Interviewer: What is the target, and where does the binder sit on it?

Designer: It is arsenate reductase 2.2 from a flowering plant, possibly just one domain. A 91-residue helical minibinder lies across helices and loops where hydrophobic patches mix with charged side chains. Every structure and binding effect here is computed, not measured.

Interviewer: The target sequence is: MARGVSYVSAAQLVPMLRDPRIAVVDVRDEERIYDAHIAGSHHYASDSFGERLPELAQATKGKETLVFHCALSKVRGPSCAQMYLDYLSEADEDSDVKNIMVLERGFNGWELSGRPVCRCKDAPCKGVCS

The starting binder is: SKDEYFYRMVFYQVLDDQLILFDPLDEEIQDAYIEIFFREGMPEFEKLKKKGLSRKEFKKELRKYGRAIDKELYKIAKKEYKKKKKKKKKQ

In silico complex, binder last:
Amino acid sequence: MARGVSYVSAAQLVPMLRDPRIAVVDVRDEERIYDAHIAGSHHYASDSFGERLPELAQATKGKETLVFHCALSKVRGPSCAQMYLDYLSEADEDSDVKNIMVLERGFNGWELSGRPVCRCKDAPCKGVCS
Amino acid sequence: SKDEYFYRMVFYQVLDDQLILFDPLDEEIQDAYIEIFFREGMPEFEKLKKKGLSRKEFKKELRKYGRAIDKELYKIAKKEYKKKKKKKKKQ
């Protein structure tokens, strides 16, 4: 069971993305449509996030770490991460999740630092972008 | 309740619509804006929650409010940012 929400830098997240037990959850709303994203990330827009918690849990079965982010990870990202932690604590289902994290400075910080982005229009993103 | 959660997330979304215009690396002005938005926006948020609006109408009205006040809140945040920058140089 996750102990609480922690933070991870973009530099730390890059090598983590090679681990198939890591999932990235993008809670941006309209930005996801118009902007790039982190390859392989799951999109769960913040304005409907609370109603889609069971869906997210199913989509990330087997994942041990979920990394949440919004544009800057100041409000939407941390709020959704905490909500998911609370959901797991209250749910009857067993979960493999051991860590719930937030990407520092969000997608905008990730992109500004020159880290790789994906611009595919697939839903969900298949993670094979360059 | 589900309605209270929805209202809170819309408030956050309106705030974040303003924040994405700031430099991602300049966390001090971002934090200043967040503080100001919570302080100045809370009365309108509470007022709208009491109107019996549909979820769609609540989202529309709060977004309208956010657009109406964003320039003033930005000016306040920029002033607070400059104050904090001056303190750092003195240290």

The first variant has leucine in place of Lys2, glutamate in place of Ile20 and lysine in place of Leu21, all in binder helix 1. What happens?

Designer: Only Ile20 reaches the target, grazing Ala71, Leu72 and Asn108. Predicted affinity increases, making this the parent, the design that further changes build on. Glu20 rests against target Ala71 and forms a salt bridge with Arg32, which may explain the gain. Leu2 and Lys21 make no lasting contact.

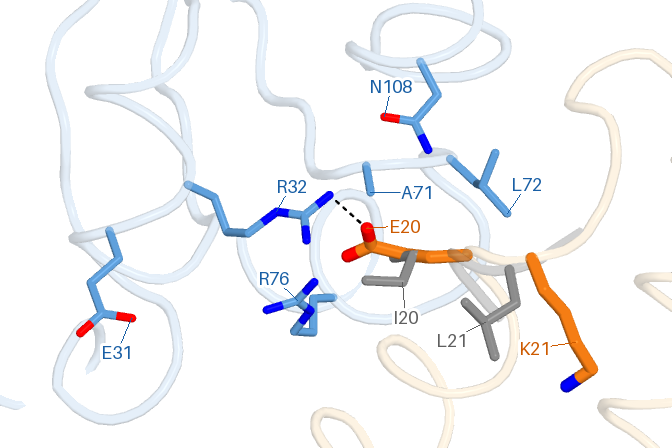
Glutamate in place of Ile20 and lysine in place of Leu21, with target Arg32 and Ala71; old side chains are gray, new ones orange and target residues blue. Here and below, any dashes link polar atoms that lie close in one sampled model; the description keeps to bonds found in a majority of the models.

Interviewer: What about alanine in place of Asp31, tyrosine in place of Ile34 and glutamine in place of Arg55?

Designer: In helix 2, Asp31 pairs with target Lys74, and Ile34 touches Lys74 and Val75. In helix 3, Arg55 pairs with target Glu51. Predicted binding is much weaker, with no reliable pose, plausibly because two salt bridges disappear.

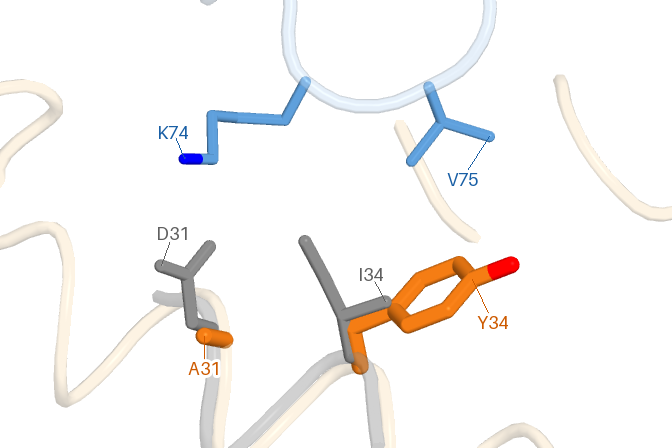
Tyrosine in place of Ile34 and alanine in place of Asp31, overlaid on the parent's pose by target Lys74 and Val75.

Interviewer: And phenylalanine in place of both Tyr12 and Leu15, with leucine in place of Asp16?

Designer: All three touch target Val75 from helix 1. Tyr12 also meets Ser79, while Asp16 engages Arg76 through both charge and backbone. The variant scores far below the parent and cannot be placed confidently. Leucine cannot supply aspartate's polar bonds, a likely cost.

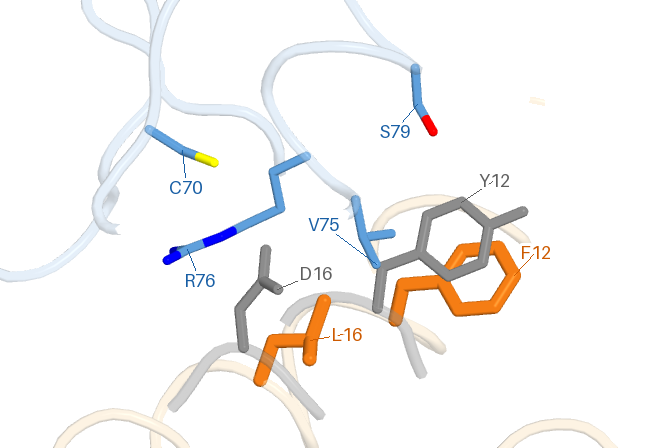
Leucine in place of Asp16 and phenylalanine in place of Tyr12, with target Val75, Arg76 and Ser79.

Interviewer: Alanine in place of both Gln13 and Pro24, and proline in place of Asp17?

Designer: Gln13 hydrogen-bonds to target Asp29, whose charge lies near Asp17. Pro24, in the binder's loop, nestles against Leu72, Asn108, Gly109 and Leu112. This is computed to be highly unfavorable, leaving the pose uncertain. Proline may distort helix 1, while its removal may loosen the loop.

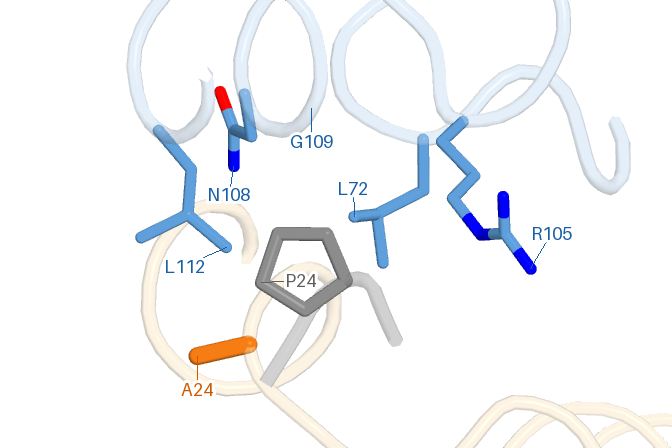
Alanine in place of Pro24, overlaid on the parent's pose by target Leu72 and Leu112.

Interviewer: How about leucine in place of Met9, arginine in place of Gln13 and glutamine in place of Glu27?

Designer: The old residues meet target Ser46, Asp29 and Arg105, respectively. Predicted affinity decreases. Leu9 adds target Met83, Arg13 bridges to Asp29 and Asp47, and Gln27 hydrogen-bonds to Lys74. Losing the Arg105 salt bridge and putting positive charge beside target Arg76 may outweigh those additions.

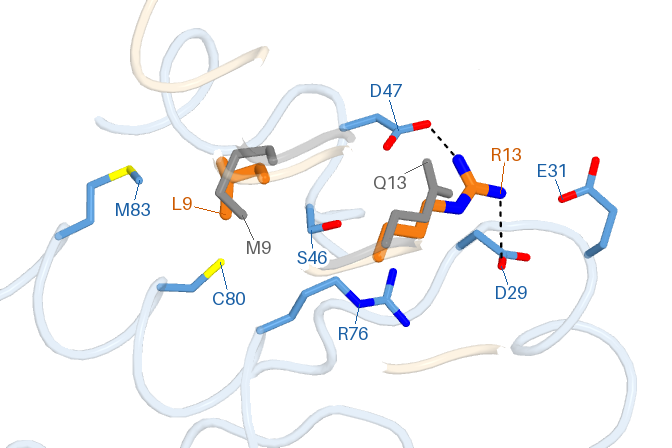
Arginine in place of Gln13 and leucine in place of Met9, with target Asp29, Asp47, Arg76 and Met83.

Interviewer: Tyrosine in place of Phe6, arginine in place of Met9 and threonine in place of Asp31?

Designer: Phe6 grazes target Asp47, Met9 touches Ser46, and Asp31 pairs with Lys74. The changes are predicted to impair binding severely, and no dependable pose emerges. Both the lost salt bridge and a charge at a packing position are suspects.

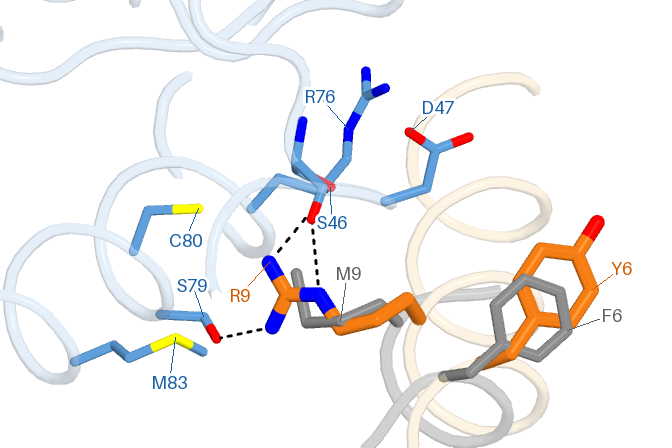
Arginine in place of Met9 and tyrosine in place of Phe6, with target Ser46 and Asp47.

Interviewer: What of isoleucine in place of Tyr5, asparagine in place of Leu25 and leucine in place of Lys51?

Designer: Tyr5, in helix 1, hydrogen-bonds to the target backbone at Ser46 and Gly50 and leans on Met83. Leu25, in the loop, lies against target Arg105 and Leu112. Lys51, in helix 2, has no stable partner. Predicted affinity decreases sharply. Without a trustworthy pose, this variant alone cannot show which change matters.

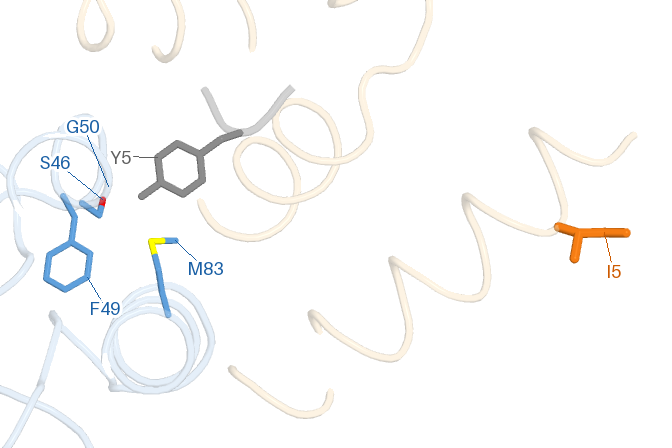
Isoleucine in place of Tyr5, overlaid on the parent's pose by target Gly50 and Met83.

Interviewer: Phenylalanine in place of Tyr5, valine in place of Tyr12 and aspartate in place of Gln13?

Designer: Tyr5 makes those backbone bonds, Tyr12 covers target Val75 and Ser79, and Gln13 bonds to Asp29. The variant scores below the parent. Phe5 adds target Phe49 but loses the hydrogen bonds, and Val12 reaches only Val75. Asp13 engages target Ser46 and Arg76 but sits near Asp47. Lost contacts and charge repulsion could both contribute.

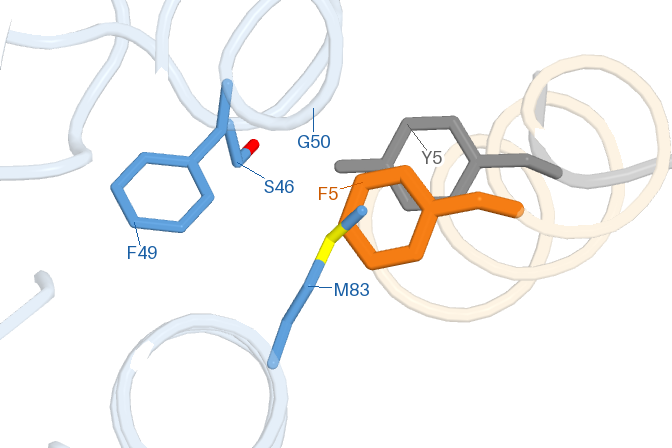
Phenylalanine in place of Tyr5, with target Phe49, Gly50 and Met83.

Interviewer: And arginine in place of Asp17, aspartate in place of Leu19 and tyrosine in place of Glu20?

Designer: Asp17 is near target Asp29, Leu19 brushes Leu72, Lys74 and Val75, and Glu20 pairs with Arg32. Predicted binding is far weaker, with the placement unresolved. Any relief of repulsion may be outweighed by losing a salt bridge and setting a charge beside hydrophobic residues.

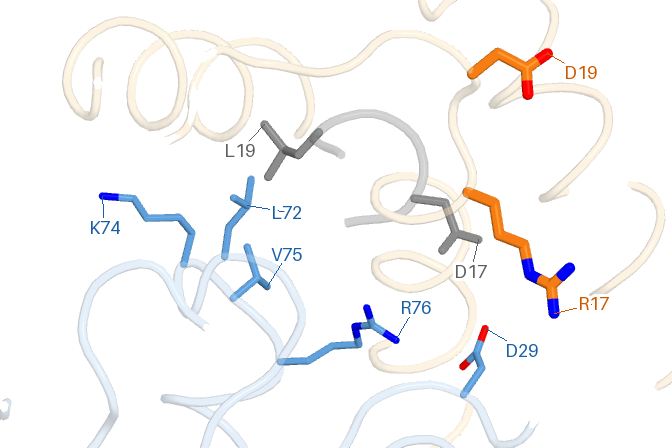
Aspartate in place of Leu19 and arginine in place of Asp17, overlaid on the parent's pose by target Asp29, Leu72 and Val75.

Interviewer: Isoleucine in place of Tyr5, alanine in place of Gln13 and leucine in place of Lys51?

Designer: Tyr5 bonds to the target backbone and Gln13 to Asp29, while Lys51 lacks a partner. Predicted affinity increases greatly, and this becomes the parent. Ile5 touches target Met83, Ala13 grazes Arg76, and Leu51 makes no lasting contact. Binder Leu2, Phe6 and Met9 gain packing against target Glu51, Asp47 and Cys80, respectively. Smaller side chains may let helix 1 settle better, though no single change can take the credit.

The earlier variant with Ile5 and Leu51 differs only in having Gln13 and Asn25, so one or both of those account for its poor showing.

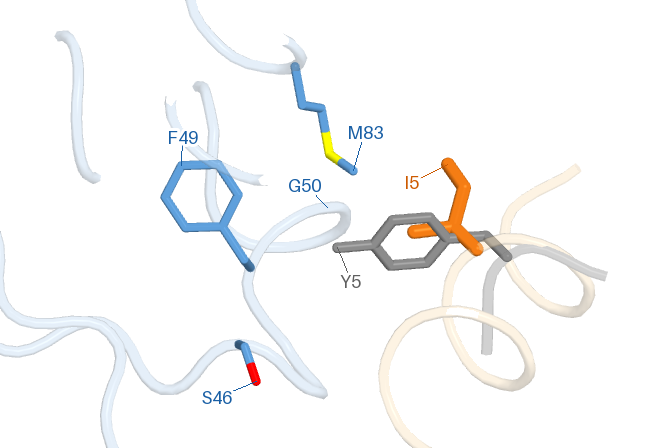
Isoleucine in place of Tyr5, with target Ser46, Gly50 and Met83.

Interviewer: How about asparagine in place of Leu25, isoleucine in place of Gln30 and phenylalanine in place of Leu73?

Designer: Leu25 touches target Arg105 and Leu112, Gln30 skims Leu72 and Lys74 from helix 2, and Leu73 in helix 3 has no stable target contact. The combination is computed to be very unfavorable and yields no reliable pose. Polar asparagine probably suits the Leu112 patch poorly.

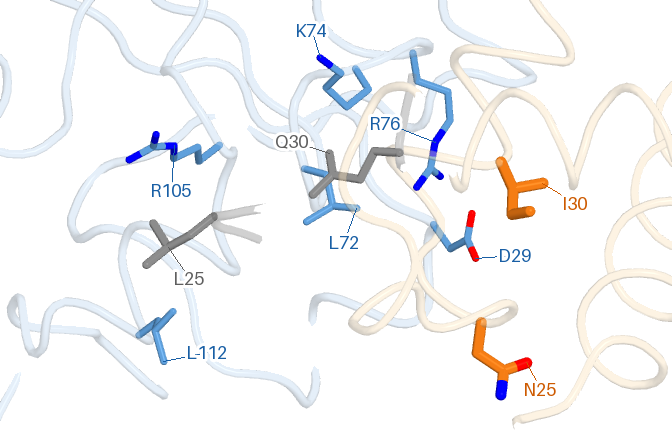
Asparagine in place of Leu25 and isoleucine in place of Gln30, overlaid on the parent's pose by target Lys74, Arg105 and Leu112.

Interviewer: Asparagine in place of Leu25, with valine in place of Ile29 and glutamate in place of Met42?

Designer: Only Leu25 holds a target contact; the other two sit in helix 2. This scores far below the parent, with an uncertain pose. Suspicion of Asn25 grows, although the other changes could affect the binder's fold.

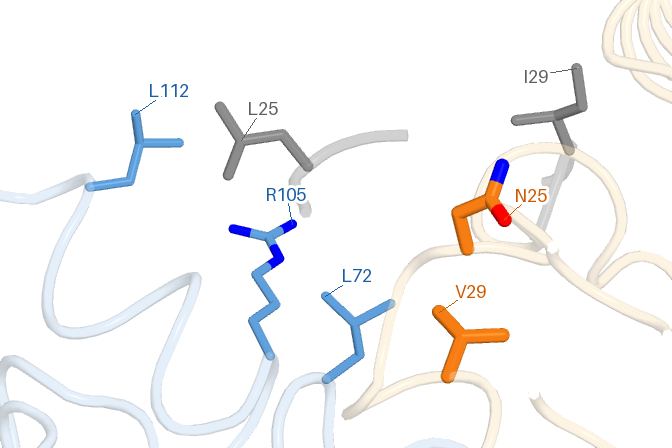
Asparagine in place of Leu25 and valine in place of Ile29, overlaid on the parent's pose by target Leu72, Arg105 and Leu112.

Interviewer: And asparagine in place of both Leu25 and Lys90, with valine in place of Ile29?

Designer: Lys90, in helix 3, also lacks a target partner. Predicted binding is again much weaker, with no dependable placement. Every Asn25 variant fares badly, suggesting that leucine's packing matters, though none isolates the change.

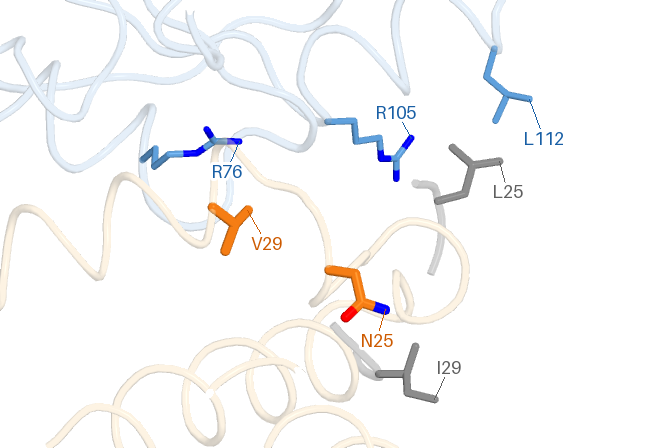
Asparagine in place of Leu25 and valine in place of Ile29, overlaid on the parent's pose by target Arg76, Arg105 and Leu112.

Interviewer: Serine in place of both Leu2 and Ile5, and phenylalanine in place of Leu25?

Designer: Leu2 touches target Glu51, Ile5 meets Met83, and Leu25 covers Arg105 and Leu112. Predicted affinity decreases steeply. Phe25 keeps those partners and adds Gly109, but Ser2 loses contact and Ser5 only grazes Met83. Serine is probably too small and polar to anchor helix 1.

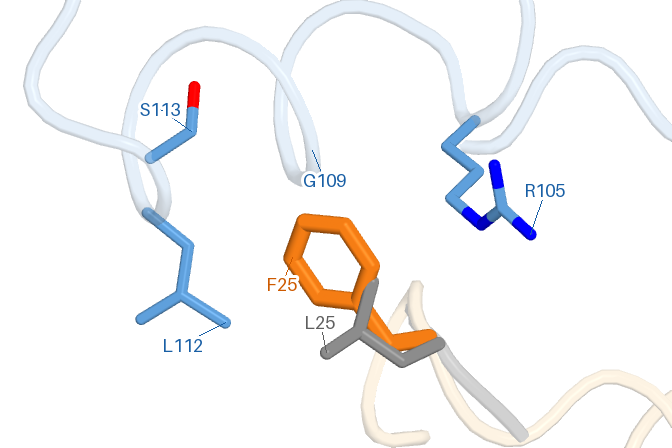
Phenylalanine in place of Leu25, with target Arg105, Gly109 and Leu112.

Interviewer: Methionine in place of Glu20, isoleucine in place of Gln30 and tyrosine in place of Leu73?

Designer: In this parent, Glu20 rests on target Ala71, Gln30 skims Leu72 and Lys74, and Leu73 has no partner. The changes are predicted to impair binding greatly. The pose is unresolved, and such modest contacts do not explain why.

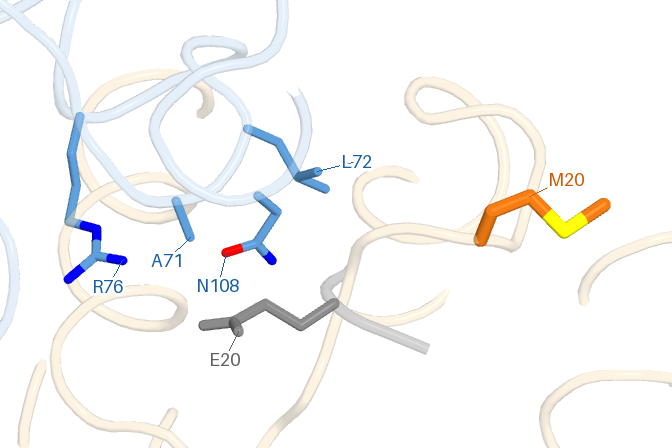
Methionine in place of Glu20, overlaid on the parent's pose by target Ala71 and Leu72.

Interviewer: What about glutamate in place of Leu25, tryptophan in place of Asp31 and asparagine in place of Lys59?

Designer: Leu25 covers the target's Leu112 patch, Asp31 pairs with Lys74, and Lys59 reaches Asp47 from helix 3. The variant scores far below the parent and has no trustworthy pose. Removing two salt bridges while charging a hydrophobic contact is a plausible cause.

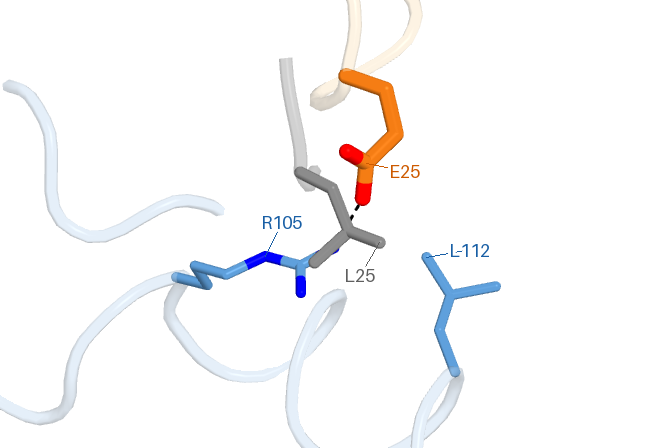
Glutamate in place of Leu25, with target Arg105 and Leu112.

Interviewer: Phenylalanine in place of Ile5, tyrosine in place of Leu15 and glutamate in place of Gln30?

Designer: Ile5 meets target Met83, Leu15 meets Val75, and Gln30 brushes Leu72 and Lys74. Predicted binding is much weaker. Phe5 adds target Ser79 and Cys80, Tyr15 shifts to Leu72, and Glu30 bridges to Lys74 and Arg105. However, binder Met9, Tyr12 and Asp16 lose their packing against Cys80, Ser79 and Val75, respectively. The larger rings may displace helix 1.

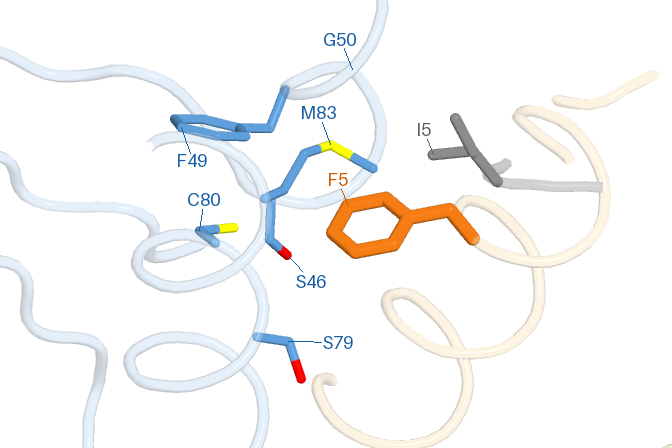
Phenylalanine in place of Ile5, with target Ser79, Cys80 and Met83.

Interviewer: Which design comes out best?

Designer: The one carrying Leu2, Ile5, Ala13, Glu20, Lys21 and Leu51, whose predicted binding is far stronger than the starting binder's. Its sequence is: SLDEIFYRMVFYAVLDDQLEKFDPLDEEIQDAYIEIFFREGMPEFEKLKKLGLSRKEFKKELRKYGRAIDKELYKIAKKEYKKKKKKKKKQ

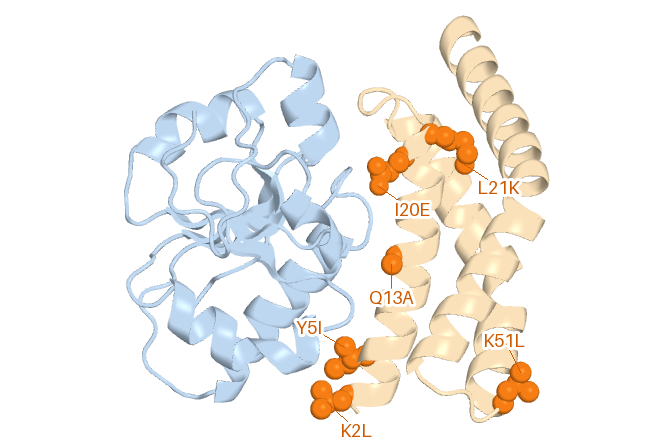
The final complex, with the target pale blue, the binder pale orange and side chains that differ from the start as orange spheres.

Interviewer: So what does this target want from a binder?

Designer: The predictions favor a closely fitted helix 1, with aliphatic Ile5 on target Met83, Met9 on Cys80, Tyr12 and Leu15 on Val75, acidic Asp16 at Arg76, and a small residue at binder position 13. They favor nonpolar Pro24 and Leu25 against target Leu112, and salt bridges from binder Glu27, Asp31, Arg55 and Lys59 to target Arg105, Lys74, Glu51 and Asp47, respectively.

Because the changes come in groups, each preference is an inference. The predictions discourage polar residues at binder position 25, serine at 2 and 5, rings at 5 and 15 together, proline within helix 1, and giving up established salt bridges or packing just to add new contacts.